# Mutating a minibinder against a KH domain-containing protein

The target was a KH domain-containing protein from the Patescibacteria group.

Target sequence: MTIKEYLIKLCKHVGLTEEQFSIELEETDEITSAKLVLPEEESGLFIGYNGETLQALQRLIRVSFFDQLEKKIFKLNVNDYREQQEEQLREKVINIAQKVLETGEAYTFSFLPAHDRFLVHTILSSRENFSGLISESAGEGRDRYLTIRLKTQDEQAKK

Starting binder sequence: MEELSEKERERLYKFAEGIFEITLEALEQIKNKNGEILEYFKKYFKRFKKKGGSFASFLKMLEKI

A model of the two together, with the target as the first chain:
């Protein structure tokens, strides 16, 4: 059974006809990506609360199809969910960064995965109005957290 | 906190059953590897059906594999 066949069976199991969904697969040397294109009313089932179902399905496929993945990273998405989450994070980061500049008070996120931490860093580094801010990671694994704060005098002296 | 309706609970339970059944079908085709994972899923699925497991407990089990 291939990953595509697995996802087709799952969509049919929840009552979708072949005309109601599609499965888009993309492969590079490093990544295998699958996208479920679903009716909006059915997408929530596959996404779950805060994407917990989507993340669990992604992990389940990684484990179950380990040999077929040939050490590639596997990514799973439903419709534009991950893009929507990224945009929401971007808006939140901009608002937090403005508040840190205005108040001088650091802000610490709860756990963020590595991709989201990279996005925060990119937003801060790409905008001149945030040049007085820095993002710092600390901790390990699931205890890893990110803080946005004002640069110190020494940090401002760096480029 | 939301309370799931009986209809929503039943839908999530059936979804979990489908995930179990389809995953077991896939794993049985991979006979020479992950035999421990296959037996773990069989054992957990049997227990899930017997005790009327929840979708939340199913997701927690997936985090541990």
């Amino acid at each position: 059974m291939t990953i595509k066949e697995y996802l087709i069976k799952l969509c049919k199991h929840v009552g979708l006809t072949e005309e109601q969904f599609s499965i888009e697969l993309e492969e590079t040397d490093e990544i295998t990506s699958a996208k479920l294109v679903l009716p909006e009313e059915e997408s929530g089932l596959f996404i779950g609360y805060n994407g917990e179902t989507l993340q669990a399905l992604q992990r389940l496929i990684r484990v179950s199809f380990f040999d077929q993945l040939e050490k590639k990273i596997f990514k799973l998405n439903v419709n534009d969910y991950r893009e929507q989450q990224e945009e929401q994070l971007r808006e939140k980061v901009i608002n937090i960064a403005q508040k840190v500049l205005e108040t001088g008070e650091a802000y610490t996120f709860s756990f963020l995965p590595a991709h989201d931490r990279f996005l925060v860093h990119t937003i801060l580094s790409s905008r001149e109005n945030f040049s007085g801010l820095i993002s710092e990671s600390a901790g390990e694994g699931r205890d890893r957290y990110l803080t946005i704060r004002l640069k110190t005098q020494d940090e401002q002296a760096k480029k | 906190m939301e309370e799931l309706s009986e209809k929503e609970r039943e839908r999530l339970y059936k979804f979990a059953e489908g995930i179990f059944e389809i995953t077991l079908e896939a794993l049985e085709q991979i006979k020479n590897k992950n035999g421990e994972i296959l037996e773990y899923f069989k054992k957990y699925f049997k227990r899930f059906k017997k005790k009327g497991g929840s979708f939340a407990s199913f997701l927690k089990m997936l985090e541990k594999i």

All structures and binding effects here were predicted by a model, so experiments might show something different.

## 1. Q29E, G35K and L62V

In the model, Q29E, G35K and L62V appeared to leave the binder better at binding the target than the starting design. On helix 3, binder Val62 kept the leucine's contacts with target Ala56 and Leu60 and its backbone hydrogen bond to target Arg59, and it now also rested against that arginine. Binder Glu29 met target Met1 just as the glutamine had, and binder Lys35 made no lasting contact.

The shorter valine may have let helix 3 sit more snugly, but no mutation was tested alone. All three were kept in the template, the best design so far, on which each new variant was built.

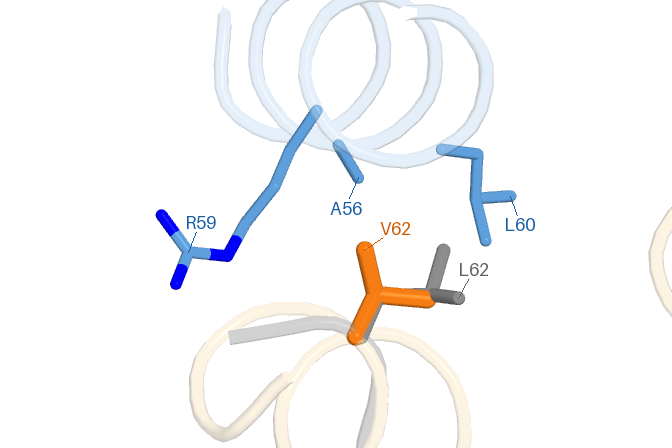
L62V beside target Ala56, Arg59 and Leu60, with the old side chain in gray, the new one in orange and target residues in blue. Here and below, any dashes link polar atoms that lie close in one sampled model; the text goes by what most predictions agree on, which may be fewer bonds.

## 2. E39N, E63K and I65V

With E39N, E63K and I65V, predicted affinity probably stayed level with the template. Binder Glu63 had formed a salt bridge with target Arg142, whereas the lysine only grazed target Glu52 and Arg59. Binder Val65 preserved the isoleucine's contacts with target Arg59 and Val63, and binder position 39 stayed out of the interface. The salt bridge therefore seemed dispensable, at least in this combination. The template was unchanged.

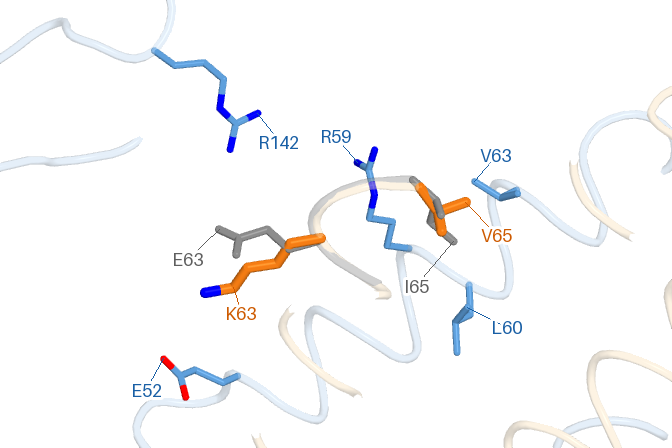
I65V and E63K with target Glu52, Arg59, Leu60, Val63 and Arg142.

## 3. M61A

Introduced into the binder, M61A compromised the computed affinity and was discarded. Neither methionine nor alanine at this helix 3 position touched the target consistently, so the contacts did not explain the loss. One possibility is that the long methionine supported the binder's own helices, and that alanine left a gap.

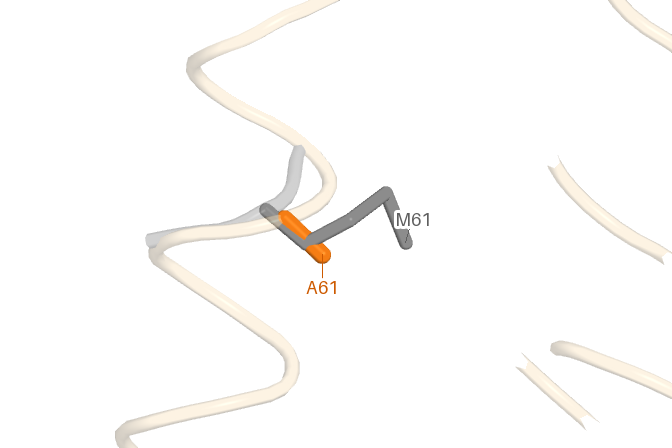
M61A, with no target residue near enough to be drawn.

## 4. E29W, N32Q and I37T

The variant carrying E29W, N32Q and I37T was predicted to engage the target less strongly than the template did. Binder Trp29 still lay against target Met1 but lacked the glutamate's hydrogen bond to its backbone. In the following loop, binder Gln32 lost a faint contact with target Ser64.

On helix 2, binder Ile37 had leaned on target Val63, which threonine hardly reached. A smaller, more polar side chain is a poorer partner for valine, so this may have contributed. None of the mutations was kept.

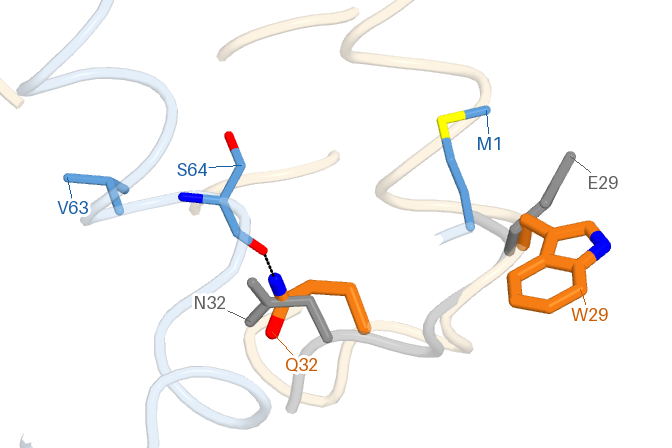
E29W and N32Q with target Met1, Val63 and Ser64.

## 5. F15Y, T23N and E25K

Following F15Y, T23N and E25K, modelled affinity decreased sharply relative to the template. All three lay on helix 1. Binder Tyr15 added target Leu10 and Thr53 to the phenylalanine's neighbours, and binder Asn23 kept the hydrogen bond to target Tyr6 while gaining another to target Ser64. However, binder Glu25 had formed a salt bridge with target Lys9, and the new lysine put like charges side by side. Binder Ile19 also lost target Leu57.

Charge repulsion and the cost of burying polar groups could each have outweighed the added contacts. The variant was dropped.

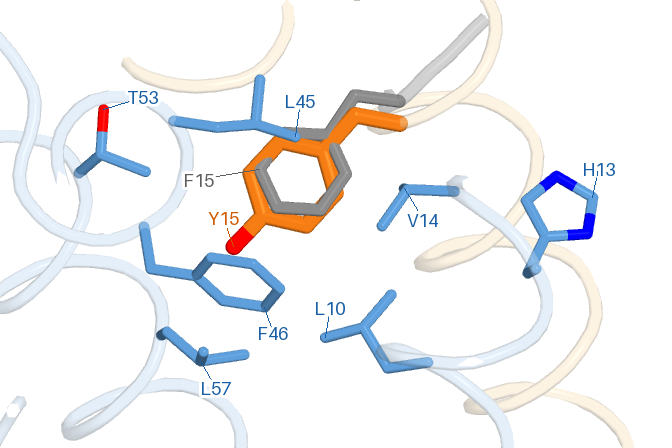
F15Y among target Leu10, His13, Val14, Leu45, Phe46, Thr53 and Leu57.

## 6. K14E

K14E made predicted binding no different. Binder Lys14, on helix 1, used its backbone to hydrogen-bond with target His13, and glutamate did the same. A main-chain bond need not depend on the side chain, which probably explains why reversing the charge was tolerated. The template kept its lysine.

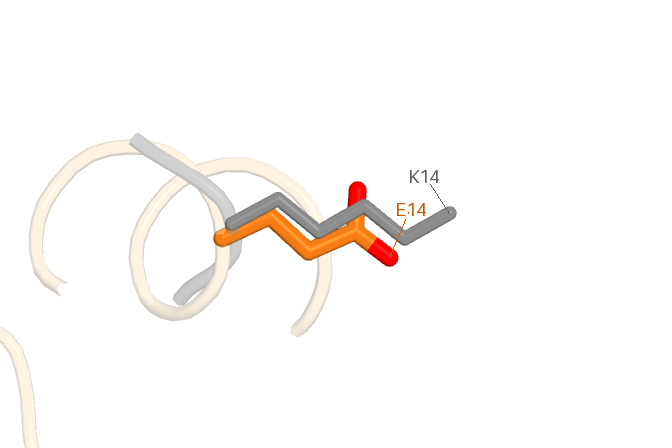
K14E, with no target residue close enough to appear.

## 7. F41L

In the model, F41L appeared to leave the binder better at binding the target. Binder Phe41, on helix 2, had rested against target Leu60, whereas leucine made no persistent target contact, so the contacts offered no reason for the gain. Perhaps a smaller side chain that was still hydrophobic let the binder's helices settle more favorably. Leu41 was carried forward into the new template.

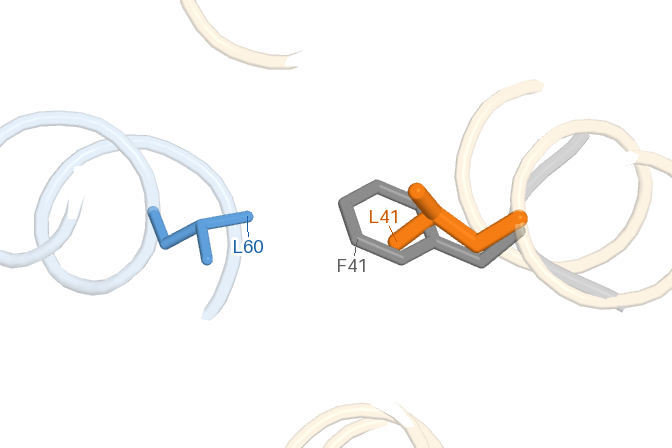
F41L beside target Leu60.

## 8. T23H, F55A and K64Y

With T23H, F55A and K64Y, predicted affinity probably sank far below the template. The model could not place this binder reliably, leaving only the old contacts to reason from. Binder Thr23 had hydrogen-bonded to target Tyr6 and nestled against target Leu60, binder Phe55 had covered target Thr53, and binder Lys64 had only brushed target Arg59. Histidine may have crowded a site suited to a small residue, while alanine removed a broad nonpolar surface. The mutations were discarded.

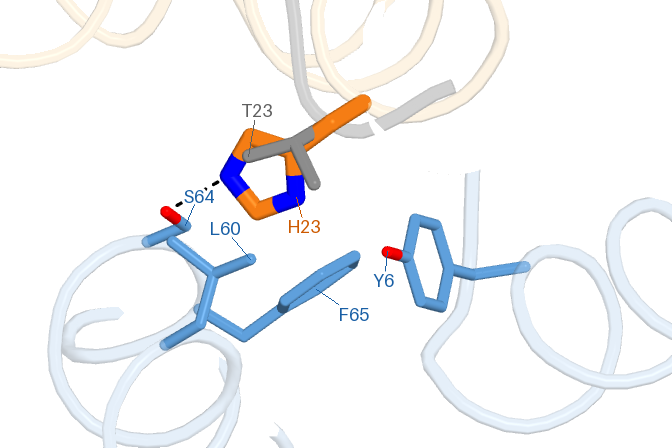
T23H with target Tyr6, Leu60, Ser64 and Phe65.

## 9. M1P, S5T and K14E

Introduced together, M1P, S5T and K14E conserved the computed affinity. Binder positions 1 and 5, in the N-terminal loop, had no stable contact with the target before or after mutation. Binder Glu14 again retained the backbone hydrogen bond to target His13, consistent with an undisturbed interface. The template stayed as it was.

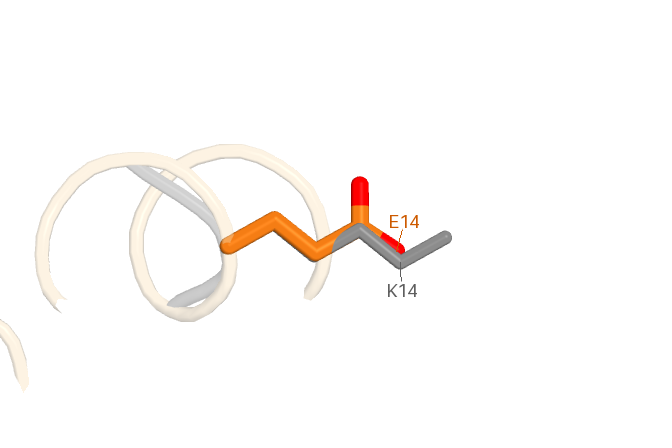
K14E in this variant, with no target residue within drawing range.

## 10. R11K, F58L and I65Q

The variant with R11K, F58L and I65Q was predicted to engage the target far less strongly than the template did. Binder Lys11 preserved the arginine's salt bridge to target Glu42. At the other end of the binder, Leu58 lost the phenylalanine's light touch on target Leu60, and Gln65 lost the backbone hydrogen bond to target Arg59.

Other contacts shifted too: target Ala56 passed from binder Val62 to binder Leu59, and binder Glu63 paired with target Arg59. This suggested that helix 3 had been reseated, perhaps through lost hydrophobic bulk at binder positions 58 and 65. Nothing was carried forward.

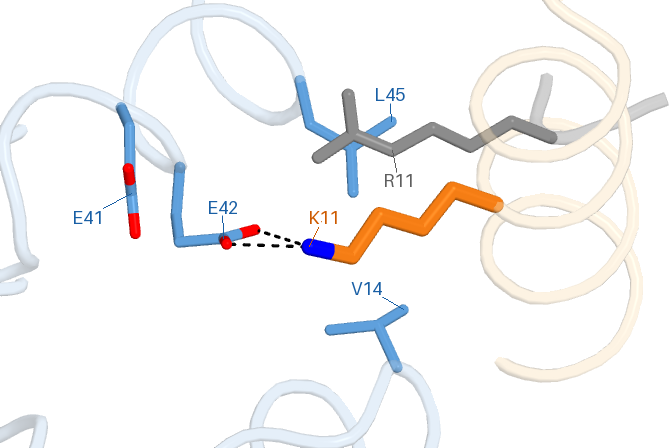
R11K with target Val14, Glu41, Glu42 and Leu45.

## 11. E39N

Following E39N alone, modelled affinity was maintained at the template's level. Neither side chain at this helix 2 position engaged the target steadily, and the negative charge seemed to matter little, in agreement with variant 2. The template retained Glu39.

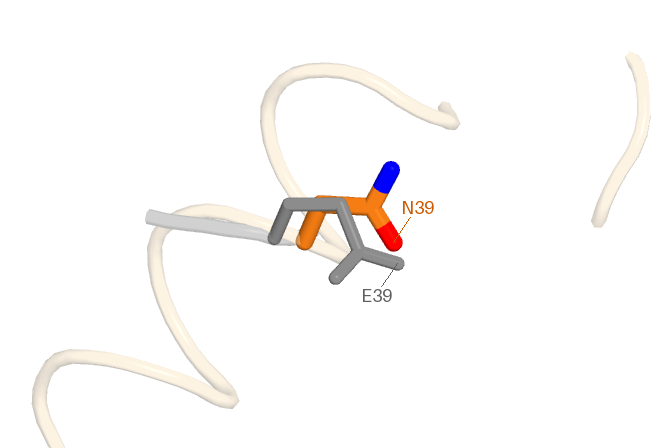
E39N, with no target residue near enough to show.

## 12. G18Y, E29Y and I30Q

Together, G18Y, E29Y and I30Q made predicted binding about the same. Binder Gly18 had scarcely reached target Leu10 and His13, whereas tyrosine lay across both and against target Lys9. Binder Gln30 kept the isoleucine's contact with target Phe65 and added hydrogen bonds to the backbone of target Ser64 and Asp67.

In exchange, binder Tyr29 let go of target Met1, binder Lys14 lost its bond to target His13, and binder Ile19 lost target Leu10. Gains and losses along helix 1 may have cancelled. The variant was not adopted.

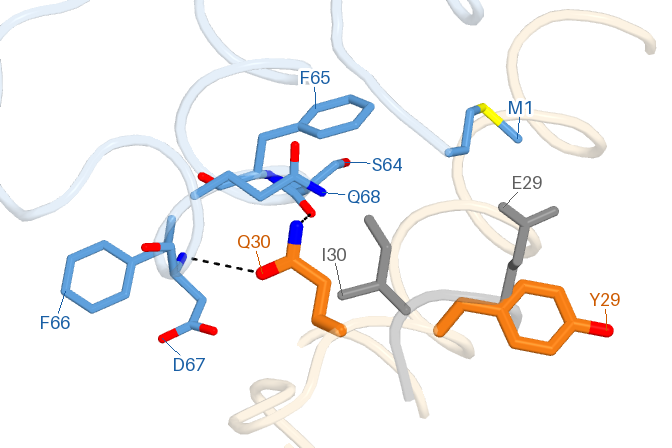
I30Q and E29Y with target Met1, Ser64, Phe65, Phe66, Asp67 and Gln68.

## 13. R11W, G18Q and E25V

In the model, R11W, G18Q and E25V appeared to leave the binder much worse at binding the target. The salt bridges from binder Arg11 to target Glu42 and from binder Glu25 to target Lys9 both vanished. Binder Trp11 instead lay against target Leu45, binder Val25 kept only target Met1, and binder Gln18 met target His13.

Nonpolar contact plausibly could not replace charge pairing at these points on helix 1, although the separate effects were unknown. The template was retained.

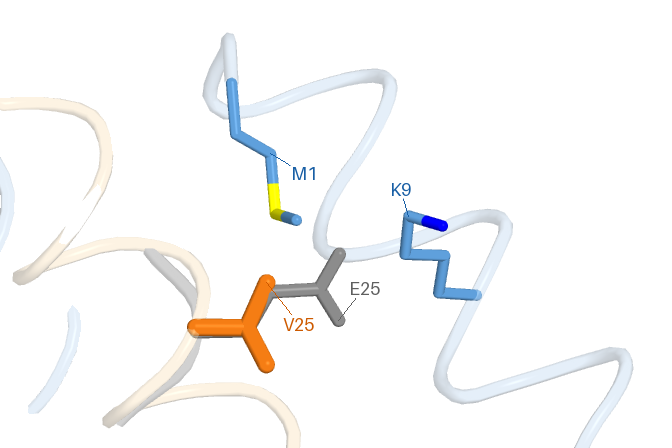
E25V with target Met1 and Lys9.

## 14. F15N

The F15N variant's predicted affinity probably sank far below the template. Binder Phe15 had sat in a hydrophobic patch formed by target Val14, Leu45 and Phe46. Asparagine still reached target Val14 and Leu45, and even hydrogen-bonded to the latter's backbone, but it lost target Phe46.

Because this mutation came alone, the loss could be assigned to it. A small amide likely buried less nonpolar surface than the ring and paid a price for shedding water, which the new bond did not recover. Phe15 stayed in the template.

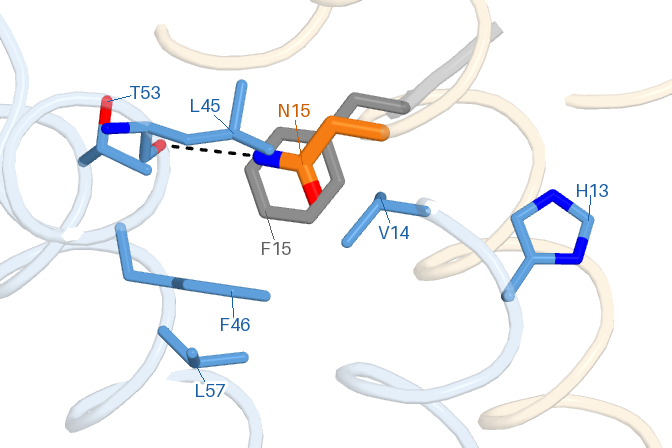
F15N among target His13, Val14, Leu45, Phe46, Thr53 and Leu57.

## 15. L12Y, F15L and T23W

Introduced into the binder, L12Y, F15L and T23W severely compromised the computed affinity, and no dependable bound arrangement emerged. In the template, binder Leu12 had only skimmed target Leu45, while binder Phe15 occupied the hydrophobic patch and binder Thr23 fitted beside target Tyr6 and Leu60. Leucine may have underfilled the patch, and tryptophan was probably too bulky for the threonine's site. All three mutations were dropped.

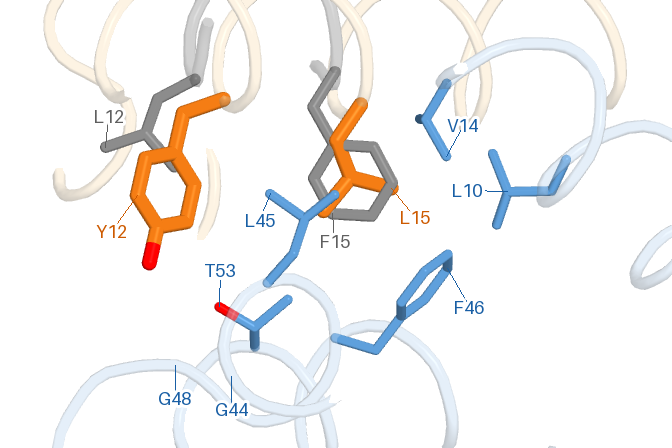
F15L and L12Y with target Leu10, Val14, Gly44, Leu45, Phe46, Gly48 and Thr53.

## 16. R11N, G18Y and I19N

The variant with R11N, G18Y and I19N was predicted to engage the target far less strongly than the template did. Its position on the target was too uncertain for new contacts to be read. Asparagine could supply neither the charge that binder Arg11 had offered target Glu42 nor the nonpolar surface that binder Ile19 had offered target Leu10 and Leu57. Since G18Y had been tolerated in variant 12, albeit with other partners, the asparagines were the likelier causes. The variant was set aside.

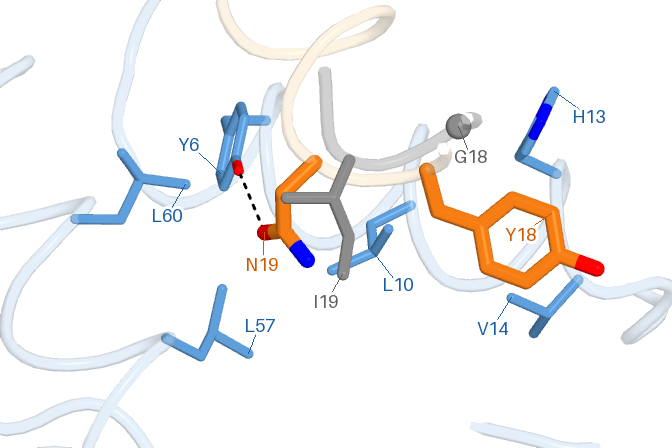
I19N and G18Y with target Tyr6, Leu10, His13, Val14, Leu57 and Leu60.

## 17. M1P

Following M1P alone, modelled affinity was maintained relative to the template. The binder's first residue made no lasting target contact as either methionine or proline. Farther along the chain, binder Ile30 lost touch with target Phe65 at no evident cost. The mutation was not kept.

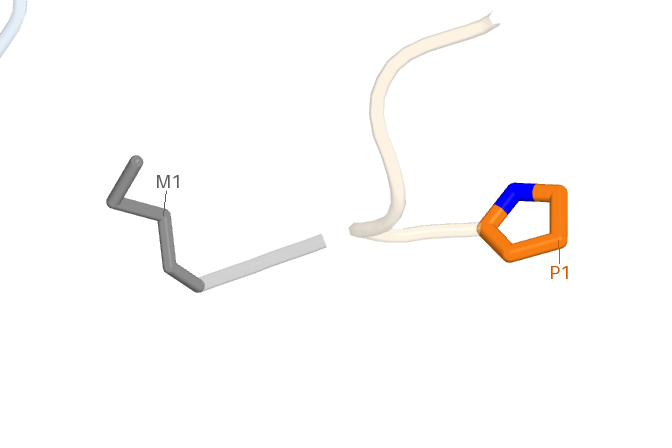
M1P, with the old binder laid onto the new pose and no target residue close enough to draw.

## 18. F20Y

F20Y made predicted binding no different. Binder position 20 lay on helix 1 but held no steady contact with the target, with or without the added hydroxyl. Elsewhere, binder Ile22 and Leu59 picked up target His13 and Glu52, respectively, while binder Val62 lost target Leu60. These shifts apparently had little net effect, and the template stood.

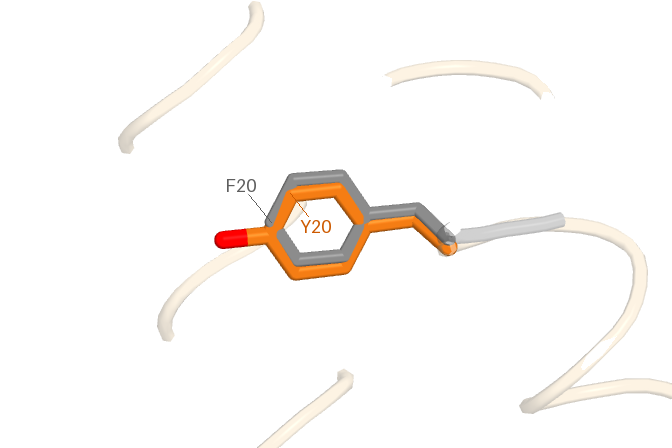
F20Y, with no target residue near enough to be included.

## 19. K14E

In the model, K14E appeared to leave the binder no better or worse at binding the target, now as a lone mutation in the template containing Leu41. The backbone hydrogen bond to target His13 persisted, as in variants 6 and 9, again suggesting that charge mattered little here. The mutation was not adopted.

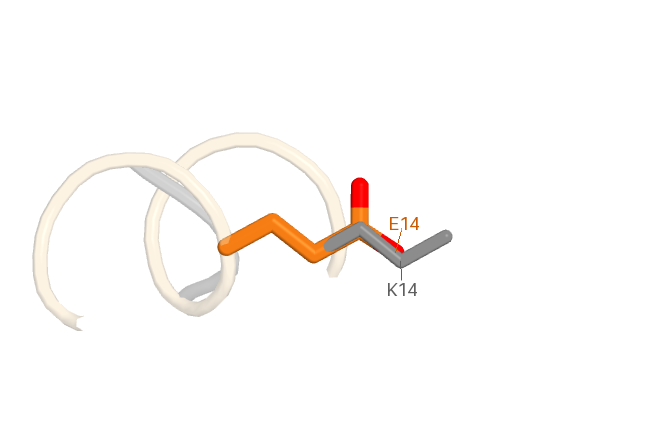
K14E in the Leu41 binder, with no target residue close enough to be shown.

## The best design

The best design overall was variant 7, which carried Q29E, G35K, F41L and L62V. It was predicted to bind better than the starting design, and its interface was modelled with confidence.

Final binder sequence: MEELSEKERERLYKFAEGIFEITLEALEEIKNKNKEILEYLKKYFKRFKKKGGSFASFLKMVEKI

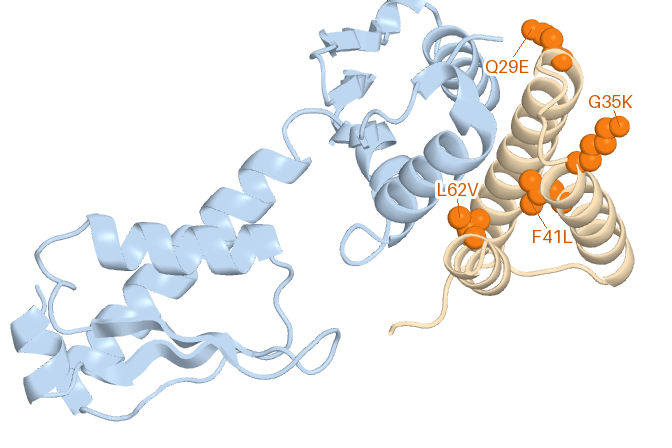
The whole final complex, with the target in pale blue, the binder in pale orange and the side chains that differ from the start as orange spheres.

## What this target wants from a binder

The predictions favored a hydrophobic face on binder helix 1. The clearest evidence was for Phe15, whose ring met target Val14, Leu45 and Phe46. Binder Ile19 and Ile22 continued that face over target Tyr6, Leu10 and Leu57, and the small binder Thr23 supplied a hydrogen bond to target Tyr6. Complementary charges flanked it: positive at binder position 11 for target Glu42, and negative at binder position 25 for target Lys9. Apart from Phe15, these preferences rested on contacts and combined mutations.

Across target Thr53, Ala56, Arg59, Leu60 and Val63, the predictions appeared to favor nonpolar binder residues: Ile37, Phe55, Val62, and isoleucine or valine at position 65. Single mutations also favored leucine over phenylalanine at binder position 41 and methionine over alanine at 61, although neither preferred residue touched the target steadily. Binder positions 1, 14, 20 and 39 tolerated the substitutions tried.

The predictions argued against a small polar residue at binder position 15. Less certainly, they also disfavored polar residues at binder positions 19, 37 and 65, bulk at 23, and loss of the charges at 11 and 25.